A glutamate stands out on one face of the nucleoid-associated protein CMJ74_08925 from Planctomycetia, its negative charge set among the leucine, isoleucine and valine side chains of a helix. That helix and the neighbouring strands formed the site for a 65-residue minibinder. Every structure and binding effect described here was predicted by computer, not measured in a lab.

Target sequence, possibly one domain of the protein: MFKGIGDLAGMLKQAQSMGSRMKEMNEQLSAMRATGNAGGGLVEVEVNGLGEMTRISIDPTLLEKKDLELIEDLVPAATNAALQKAKQQQARTMQDLAGGMDIPGLSDAINSLGDPSGNVPPASES

Starting binder: DKKITAESIADGLKAAYDEFLDARARRGDDDDDDDDDDLDAERMRQALRRAIRRLVEEYERQANA

Backbone model:
């Protein structure tokens, strides 16, 4: 999870370089995926942490209904939901990145806030 | 009969979203409004709605041909 102080000094030097910090953040954001749904899952949108759409899925039954107004409502709603989830994951990734930089004591503080038992995302699904 | 699939509509919507992002990047340099987030969301919605209208109309044309 974390490395010794010697690696911290090396990472600090690299992190002080603007190019290195930007590259690491872009790689993590580009690798993130967040999905949003609308219409009970009839439309699903996947974005990355940069806000780019990586995938959109439309249930074929939605097309069979040919309800243009419904499609026009569901697609932007799913896209917005995905972007909101990506925003939340960006915040988590920034906290994890700070802990991954191997700052002594920081991992303990983040774990206390990072909700080893307080975070209950599955409770939203029953 | 061959129909436009949800995948082909998805491809078109991705392209429209990419155009929205491109247009936002060009406009964002000039935009200092306080309600920028609300305006971006509305522009995104309108861009996606226009693309959906075009793609569904093409879907219906192909189904009628």
């Amino acid at each position: 999870m974390f490395k010794g102080i010697g690696d911290l000094a090396g990472m600090l030097k690299q992190a002080q370089s603007m190019g290195s910090r930007m590259k690491e953040m872009n790689e993590q954001l580009s690798a993130m995926r967040a999905t949003g749904n609308a219409g009970g899952g009839l439309v699903e949108v996947e974005v990355n942490g940069l806000g780019e759409m990586t995938r959109i899925s439309i249930d074929p039954t939605l097309l069979e209904k040919k309800d243009l107004e419904l499609i026009e409502d569901l697609v932007p709603a799913a896209t917005n939901a995905a972007l909101q989830k990506a925003k939340q994951q960006q915040a988590r990734t920034m906290q994890d990145l700070a802990g991954g930089m191997d700052i002594p004591g920081l991992s303990d503080a983040i774990n206390s806030l990072g909700d080893p038992s307080g975070n209950v995302p599955p409770a939203s699904e029953s | 009969d061959k129909k436009i699939t949800a995948e082909s509509i998805a491809d078109g919507l991705k392209a429209a979203y990419d155009e929205f992002l491109d247009a936002r990047a060009r406009r964002g340099d000039d935009d200092d409004d306080d309600d920028d987030d609300d305006l971006d969301a509305e522009r995104m919605r309108q861009a996606l709605r226009r693309a959906i209208r075009r793609l569904v109309e093409e879907y219906e044309r192909q189904a009628n041909a």

The binder began with two helices against the site. Its first helix placed A10, L13, K14 and Y17 along the target's stretch from G51 to I56. Its second laid L48, I52 and V56 along the target helix, while the binder's R49 and R53 formed salt bridges with that glutamate, E72. Each round mutated the working design, meaning the best binder so far, and was compared with it.

## Round 1: A6M/K14V

A6M/K14V ranked far lower, and the starting binder stayed in place. In the first helix, A6 had only grazed the target's I58 and L63, while K14 lay against the target's M53 and T54. The variant could not be placed reliably on the target. Methionine may have crowded the interface, or the short, branched valine may have been a poor substitute for lysine's long chain.

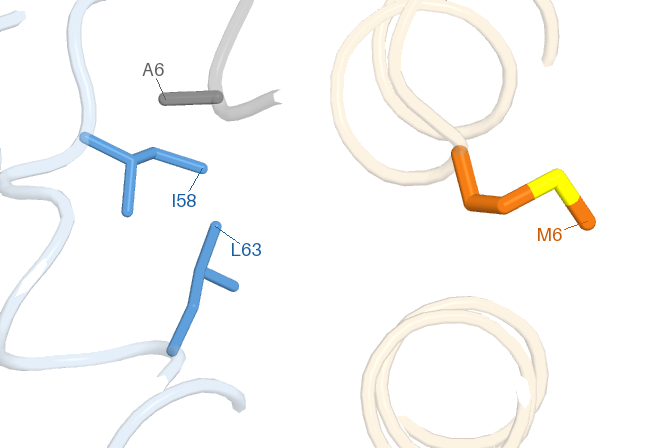
A6M laid onto the earlier pose near the target's I58 and L63, with the old side chain gray, the new one orange and target residues blue. Each close-up shows one of several predicted models, with close polar atoms joined by dashes; the description keeps to bonds found in a majority of the models.

## Round 2: S8E/I9L

With S8E/I9L, the binder ranked higher and became the working design. Position 8 in the first helix made no lasting contact as either residue. Next door, I9 had rested on the target's L63, whereas L9 rested on I58, and the binder's R53 gained packing against E72. Leucine branches farther from the backbone and suits helices better than isoleucine, which may have helped, although S8E could also have contributed.

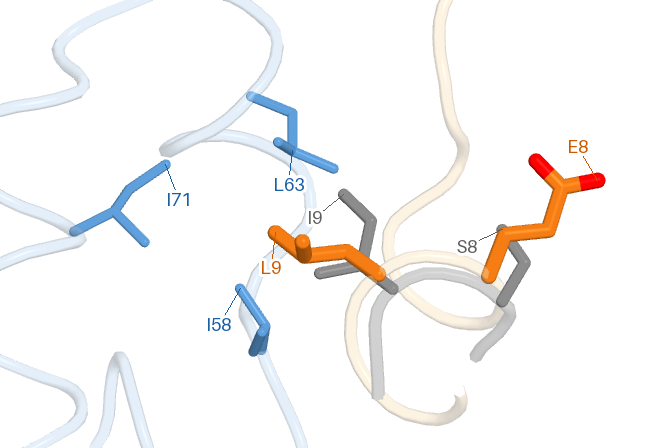
I9L and S8E, with the target's I58, L63 and I71.

## Round 3: R49K/V56W

R49K/V56W left the ranking about level and was not kept. In the second helix, K49 still leaned on the target's E72 but lacked the arginine's salt bridge, and the binder's R53 lost its packing there. W56 spread from valine's contact with the target's L68 onto L63, K66 and I71. The extra surface may have offset the losses at the glutamate, or neither mutation mattered much.

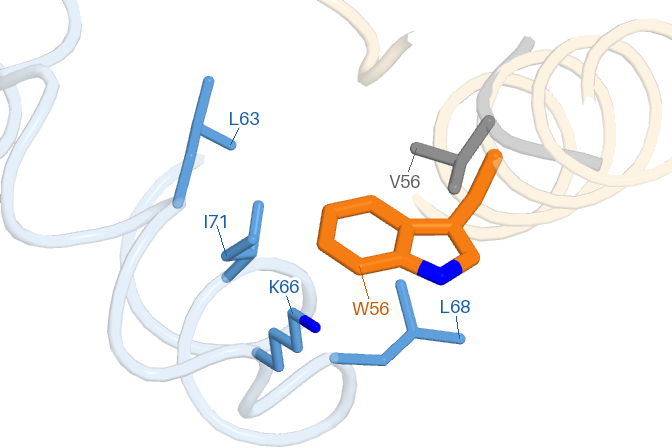
V56W beside the target's L63, K66, L68 and I71.

## Round 4: D1S/I52V

The pair D1S/I52V ranked higher and was carried forward. Neither residue at the binder's N-terminus held a contact. In the second helix, V52 touched the target's I71, E72 and V75, just as isoleucine had. The binder's R49 added a salt bridge to the target's D73, while R53 stopped packing on E72. A smaller side chain perhaps let the helix settle differently, but removing the N-terminal aspartate may also have helped near an acidic target surface.

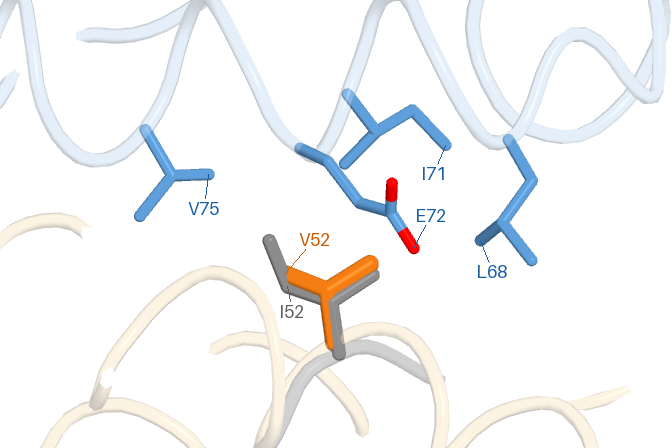
I52V among the target's L68, I71, E72 and V75.

## Round 5: R45Y/R49Y

Two tyrosines, R45Y/R49Y, ranked far lower and were discarded. R45 had lain against the target's P76, and R49, a turn along the same helix, had paired with E72 and D73. No dependable binding pose emerged. Tyrosine is bulky and cannot form salt bridges, so losing the charge opposite those acids is a plausible cause, though both positions changed together.

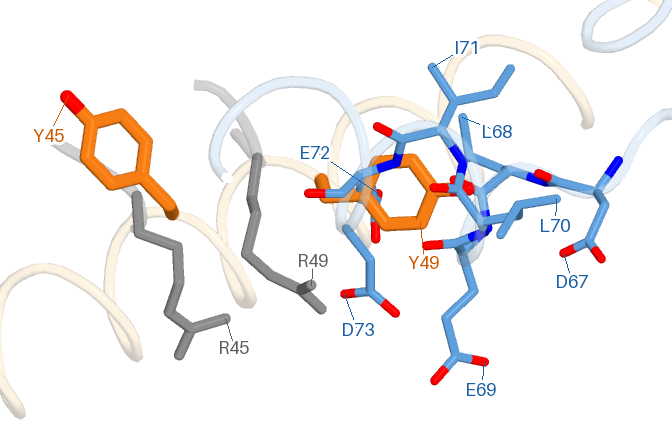
R45Y and R49Y laid onto the earlier pose, beside the target's D67 through D73.

## Round 6: K2P

On its own, K2P ranked higher, giving a new working design. The lysine in the binder's N-terminal loop had no stable partner, but proline packed against the target's L63. The binder's Y17 also picked up packing on the target's G51. Proline offers a compact nonpolar ring and restricts the backbone, so it probably helped a flexible end lie against the leucine.

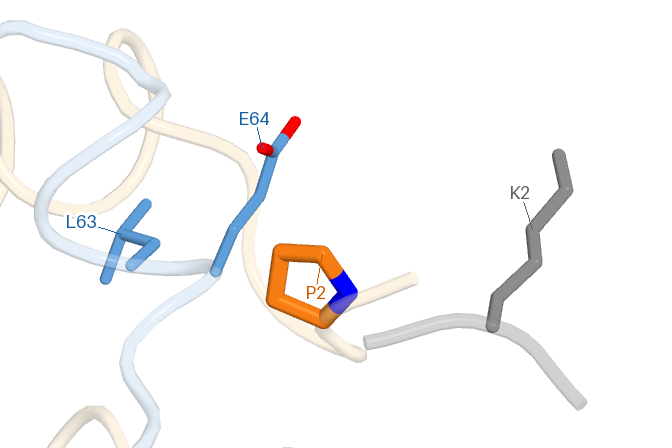
K2P near the target's L63 and E64, with the old binder laid onto the new pose.

## Round 7: P2V/R49L

P2V/R49L ranked far lower, so the proline and arginine stayed. P2 had touched the target's L63, and R49 had bridged to E72 and D73, but the variant's placement was too uncertain to assign contacts. Valine loosens the loop, and leucine puts a greasy group opposite acids. Alongside rounds 3 and 5, this suggested that position 49 prefers a positive charge, although it was never mutated alone.

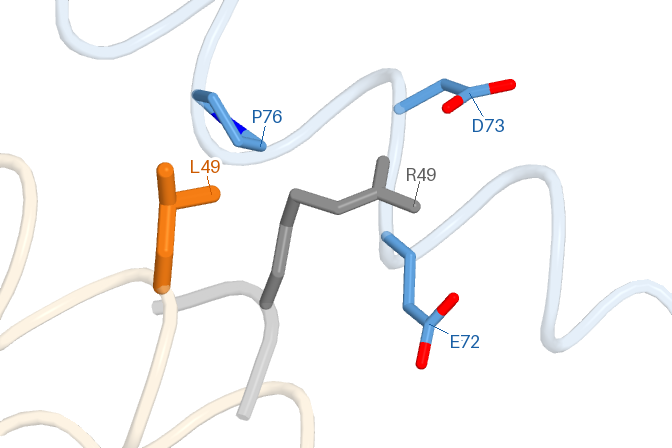
R49L with the target's E72, D73 and P76.

## Round 8: K14L/D22E

The binder carrying K14L/D22E ranked far lower and was dropped. K14 had packed on the target's M53 and T54, while D22, farther along the first helix, had no regular contact. The prediction gave no trustworthy pose. Since D22E was a mild swap away from the contacts, suspicion fell on K14L. As in round 1, a branched hydrophobic residue may have fitted less well than a flexible chain with a charged tip.

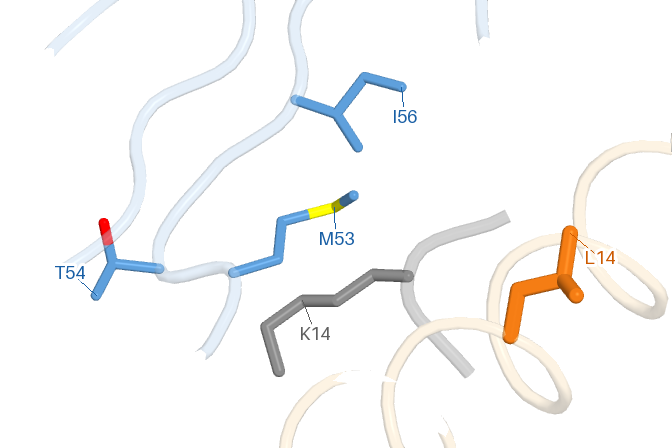
K14L laid onto the earlier pose, next to the target's M53, T54 and I56.

## Round 9: Y17L/N64D

Y17L/N64D also ranked far lower, leaving the working design unchanged. In the first helix, Y17 had hydrogen-bonded to the backbone of the target's G51 and packed against G51, E52, M53 and T79. N64, near the binder's C-terminus, had no consistent contact. The variant found no convincing pose, most likely because leucine lacks both the broad ring and the hydroxyl.

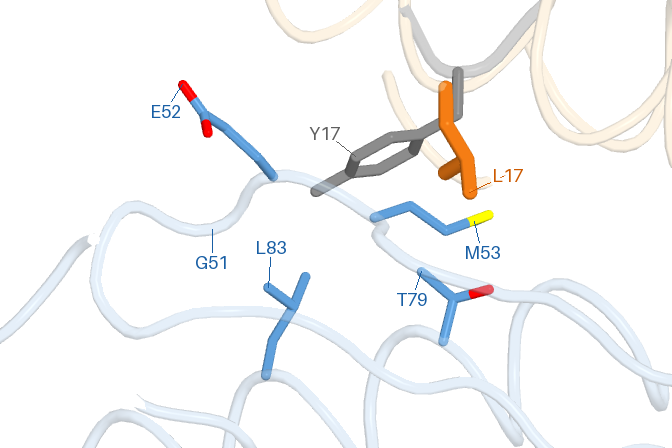
Y17L laid onto the earlier pose, with the target's G51, E52, M53, T79 and L83.

## Round 10: A10M/Y17I

For A10M/Y17I the ranking was far lower, and neither mutation was kept. The small A10 had sat against the target's I56, where methionine may have been too large. Isoleucine, like leucine, could not supply Y17's hydrogen bond to the target's G51. Again there was no reliable pose. The two rounds together pointed to the tyrosine, without isolating it.

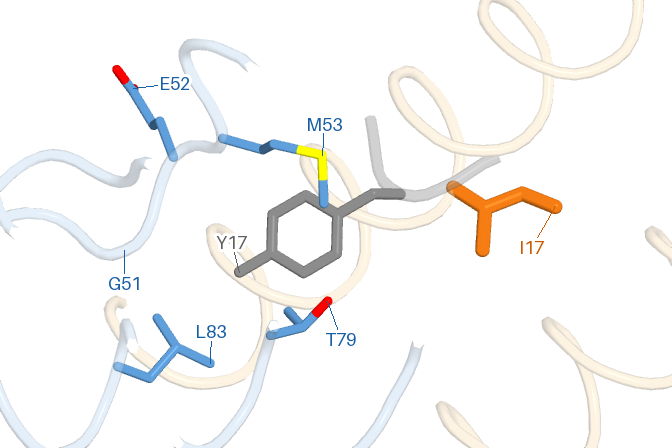
Y17I laid onto the earlier pose, with the target's G51, E52, M53, T79 and L83.

## Round 11: R45E

Reversing a charge with R45E ranked about the same, and arginine was retained. E45 kept the contact with the target's P76 and added packing and a hydrogen bond with N80. Meanwhile, the binder's M44 lost its contact with N80, and R49 lost its salt bridge to E72. The gains and losses may have cancelled. Position 45 did not appear to need a positive charge, which made R49Y the likelier problem in round 5.

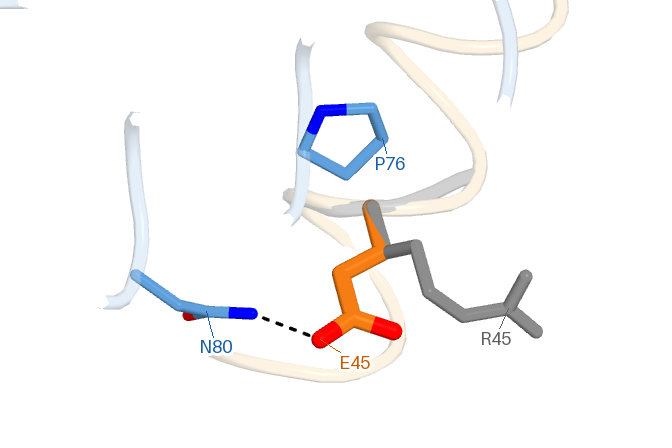
R45E beside the target's P76 and N80.

## Round 12: L9W

The single mutation L9W ranked lower, so leucine stayed. Where L9 had touched the target's I58, tryptophan reached L63 and I71 as well. However, the binder's P2 came off the target's L63, A6 came off P60, and R53 came off L68. The large ring seems to have gained its own contacts by displacing other parts of the binder.

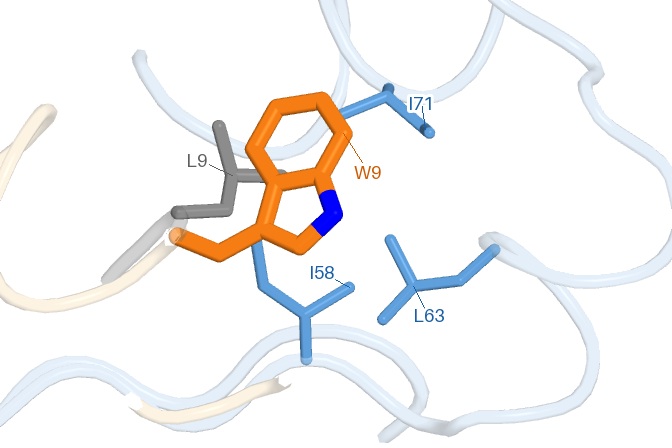
L9W among the target's I58, L63 and I71, with the old binder laid onto the new pose.

## Round 13: A6V/M44R

A6V/M44R ranked roughly even with the working design and was not adopted. A6 had packed on the target's I58 and P60, whereas V6 touched P60 and L63. In the second helix, R44 exchanged methionine's packing on the target's T79 and N80 for a hydrogen bond to N80 and contact with L83. The binder's I4 gained the target's L63, while R53 lost L68. Both swaps appeared tolerable, rearranging contacts without a net benefit.

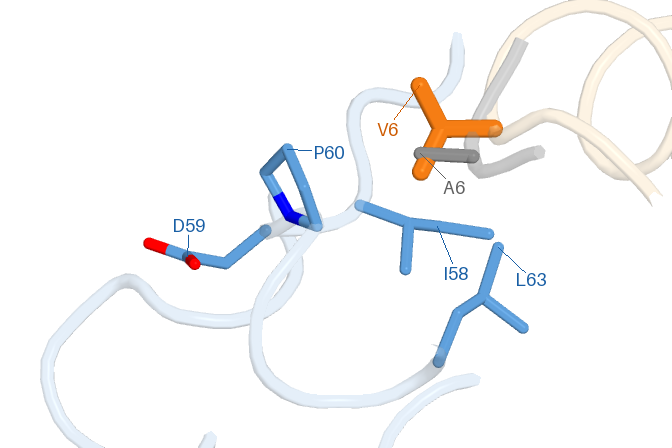
A6V near the target's I58, D59, P60 and L63.

## Round 14: L21N/M44D

Making L21N/M44D produced a binder that ranked far lower and was set aside. L21, in the first helix, had packed on the target's E52, and M44 on T79 and N80. The variant had no well-defined pose. Both replacements are short, polar and less favourable in helices. Given that arginine had been tolerated at 44, length may matter there, though L21N could equally have been responsible.

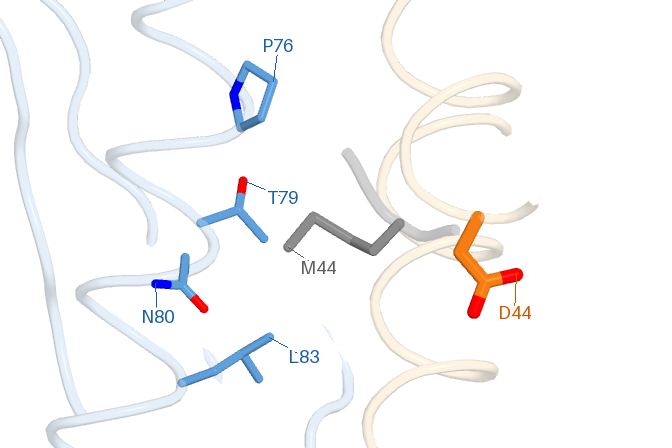
M44D laid onto the earlier pose, with the target's P76, T79, N80 and L83.

## Round 15: I4F/A6W

The aromatic pair I4F/A6W ranked lower and went no further. I4, in the N-terminal loop, had brushed the target's L63, but F4 made no lasting contact. W6 reached L63 in place of alanine's contacts with I58 and P60. The binder's P2 lost the target's L63, and R53 lost L68. As with L9W, bulk in this corner seemed to disturb the packing around it.

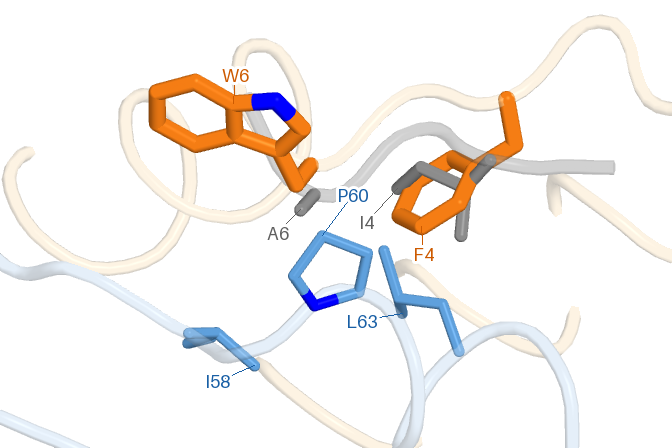
A6W and I4F with the target's I58, P60 and L63.

## Round 16: K3A/A41R

K3A/A41R ranked higher and became the working design. Position 3 in the loop stayed clear of the target as either residue. In the second helix, A41 had made no steady contact, but arginine reached the target's N80, packing against it and forming a hydrogen bond. The binder's Y17 lost its packing on G51 while keeping the hydrogen bond. The new polar contact was the likeliest source of the gain, though K3A was not tested separately.

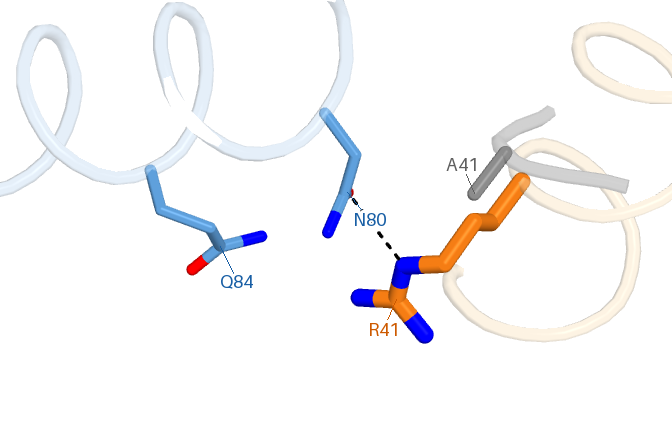
A41R with the target's N80 and Q84.

## What this target wants

The best design overall came from round 16 and carried D1S/K2P/K3A/S8E/I9L/A41R/I52V. It ranked far higher than the start, with a confidently predicted interface that also included a salt bridge from the binder's D37 to the target's K87.

Final binder: SPAITAEELADGLKAAYDEFLDARARRGDDDDDDDDDDLDRERMRQALRRAVRRLVEEYERQANA

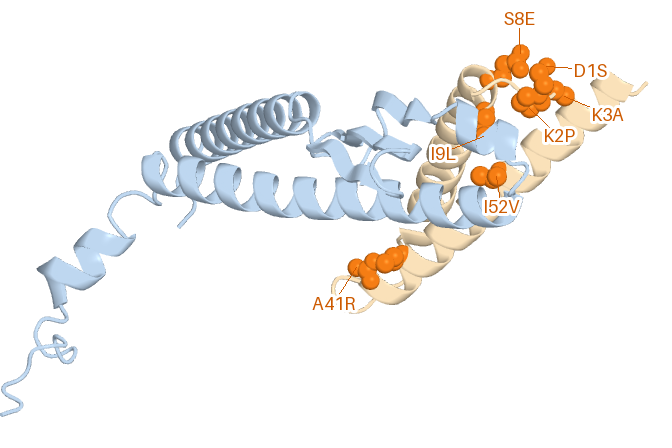
The final complex, with the target pale blue, the binder pale orange and side chains that differ from the start as orange spheres.

The predictions favor a hydrophobic centre built from modest side chains. The binder's A10 and L13 cover the target's I56, L9 meets I58, and L48, V52 and V56 follow the target helix from P76 back to L68. Near the target's P60 and L63, they favor proline at binder position 2 and a small residue at 6.

Around that centre, they favor tyrosine at binder position 17 for the target's G51 backbone, lysine at 14 over M53 and T54, and positive side chains at 49 and 53 facing the acidic E72 and D73. Long side chains at 41 and 44 appear to suit the target's N80, while position 45 accepts either charge.

The predictions argue against tryptophan at 9 and, with less certainty because those mutations came in pairs, against bulk at 6, branched hydrophobic residues at 14 or 17, uncharged residues at 49, and short polar residues at 21 and 44. A larger side chain may touch more of this target without improving predicted binding, so it is worth checking what its neighbours lose.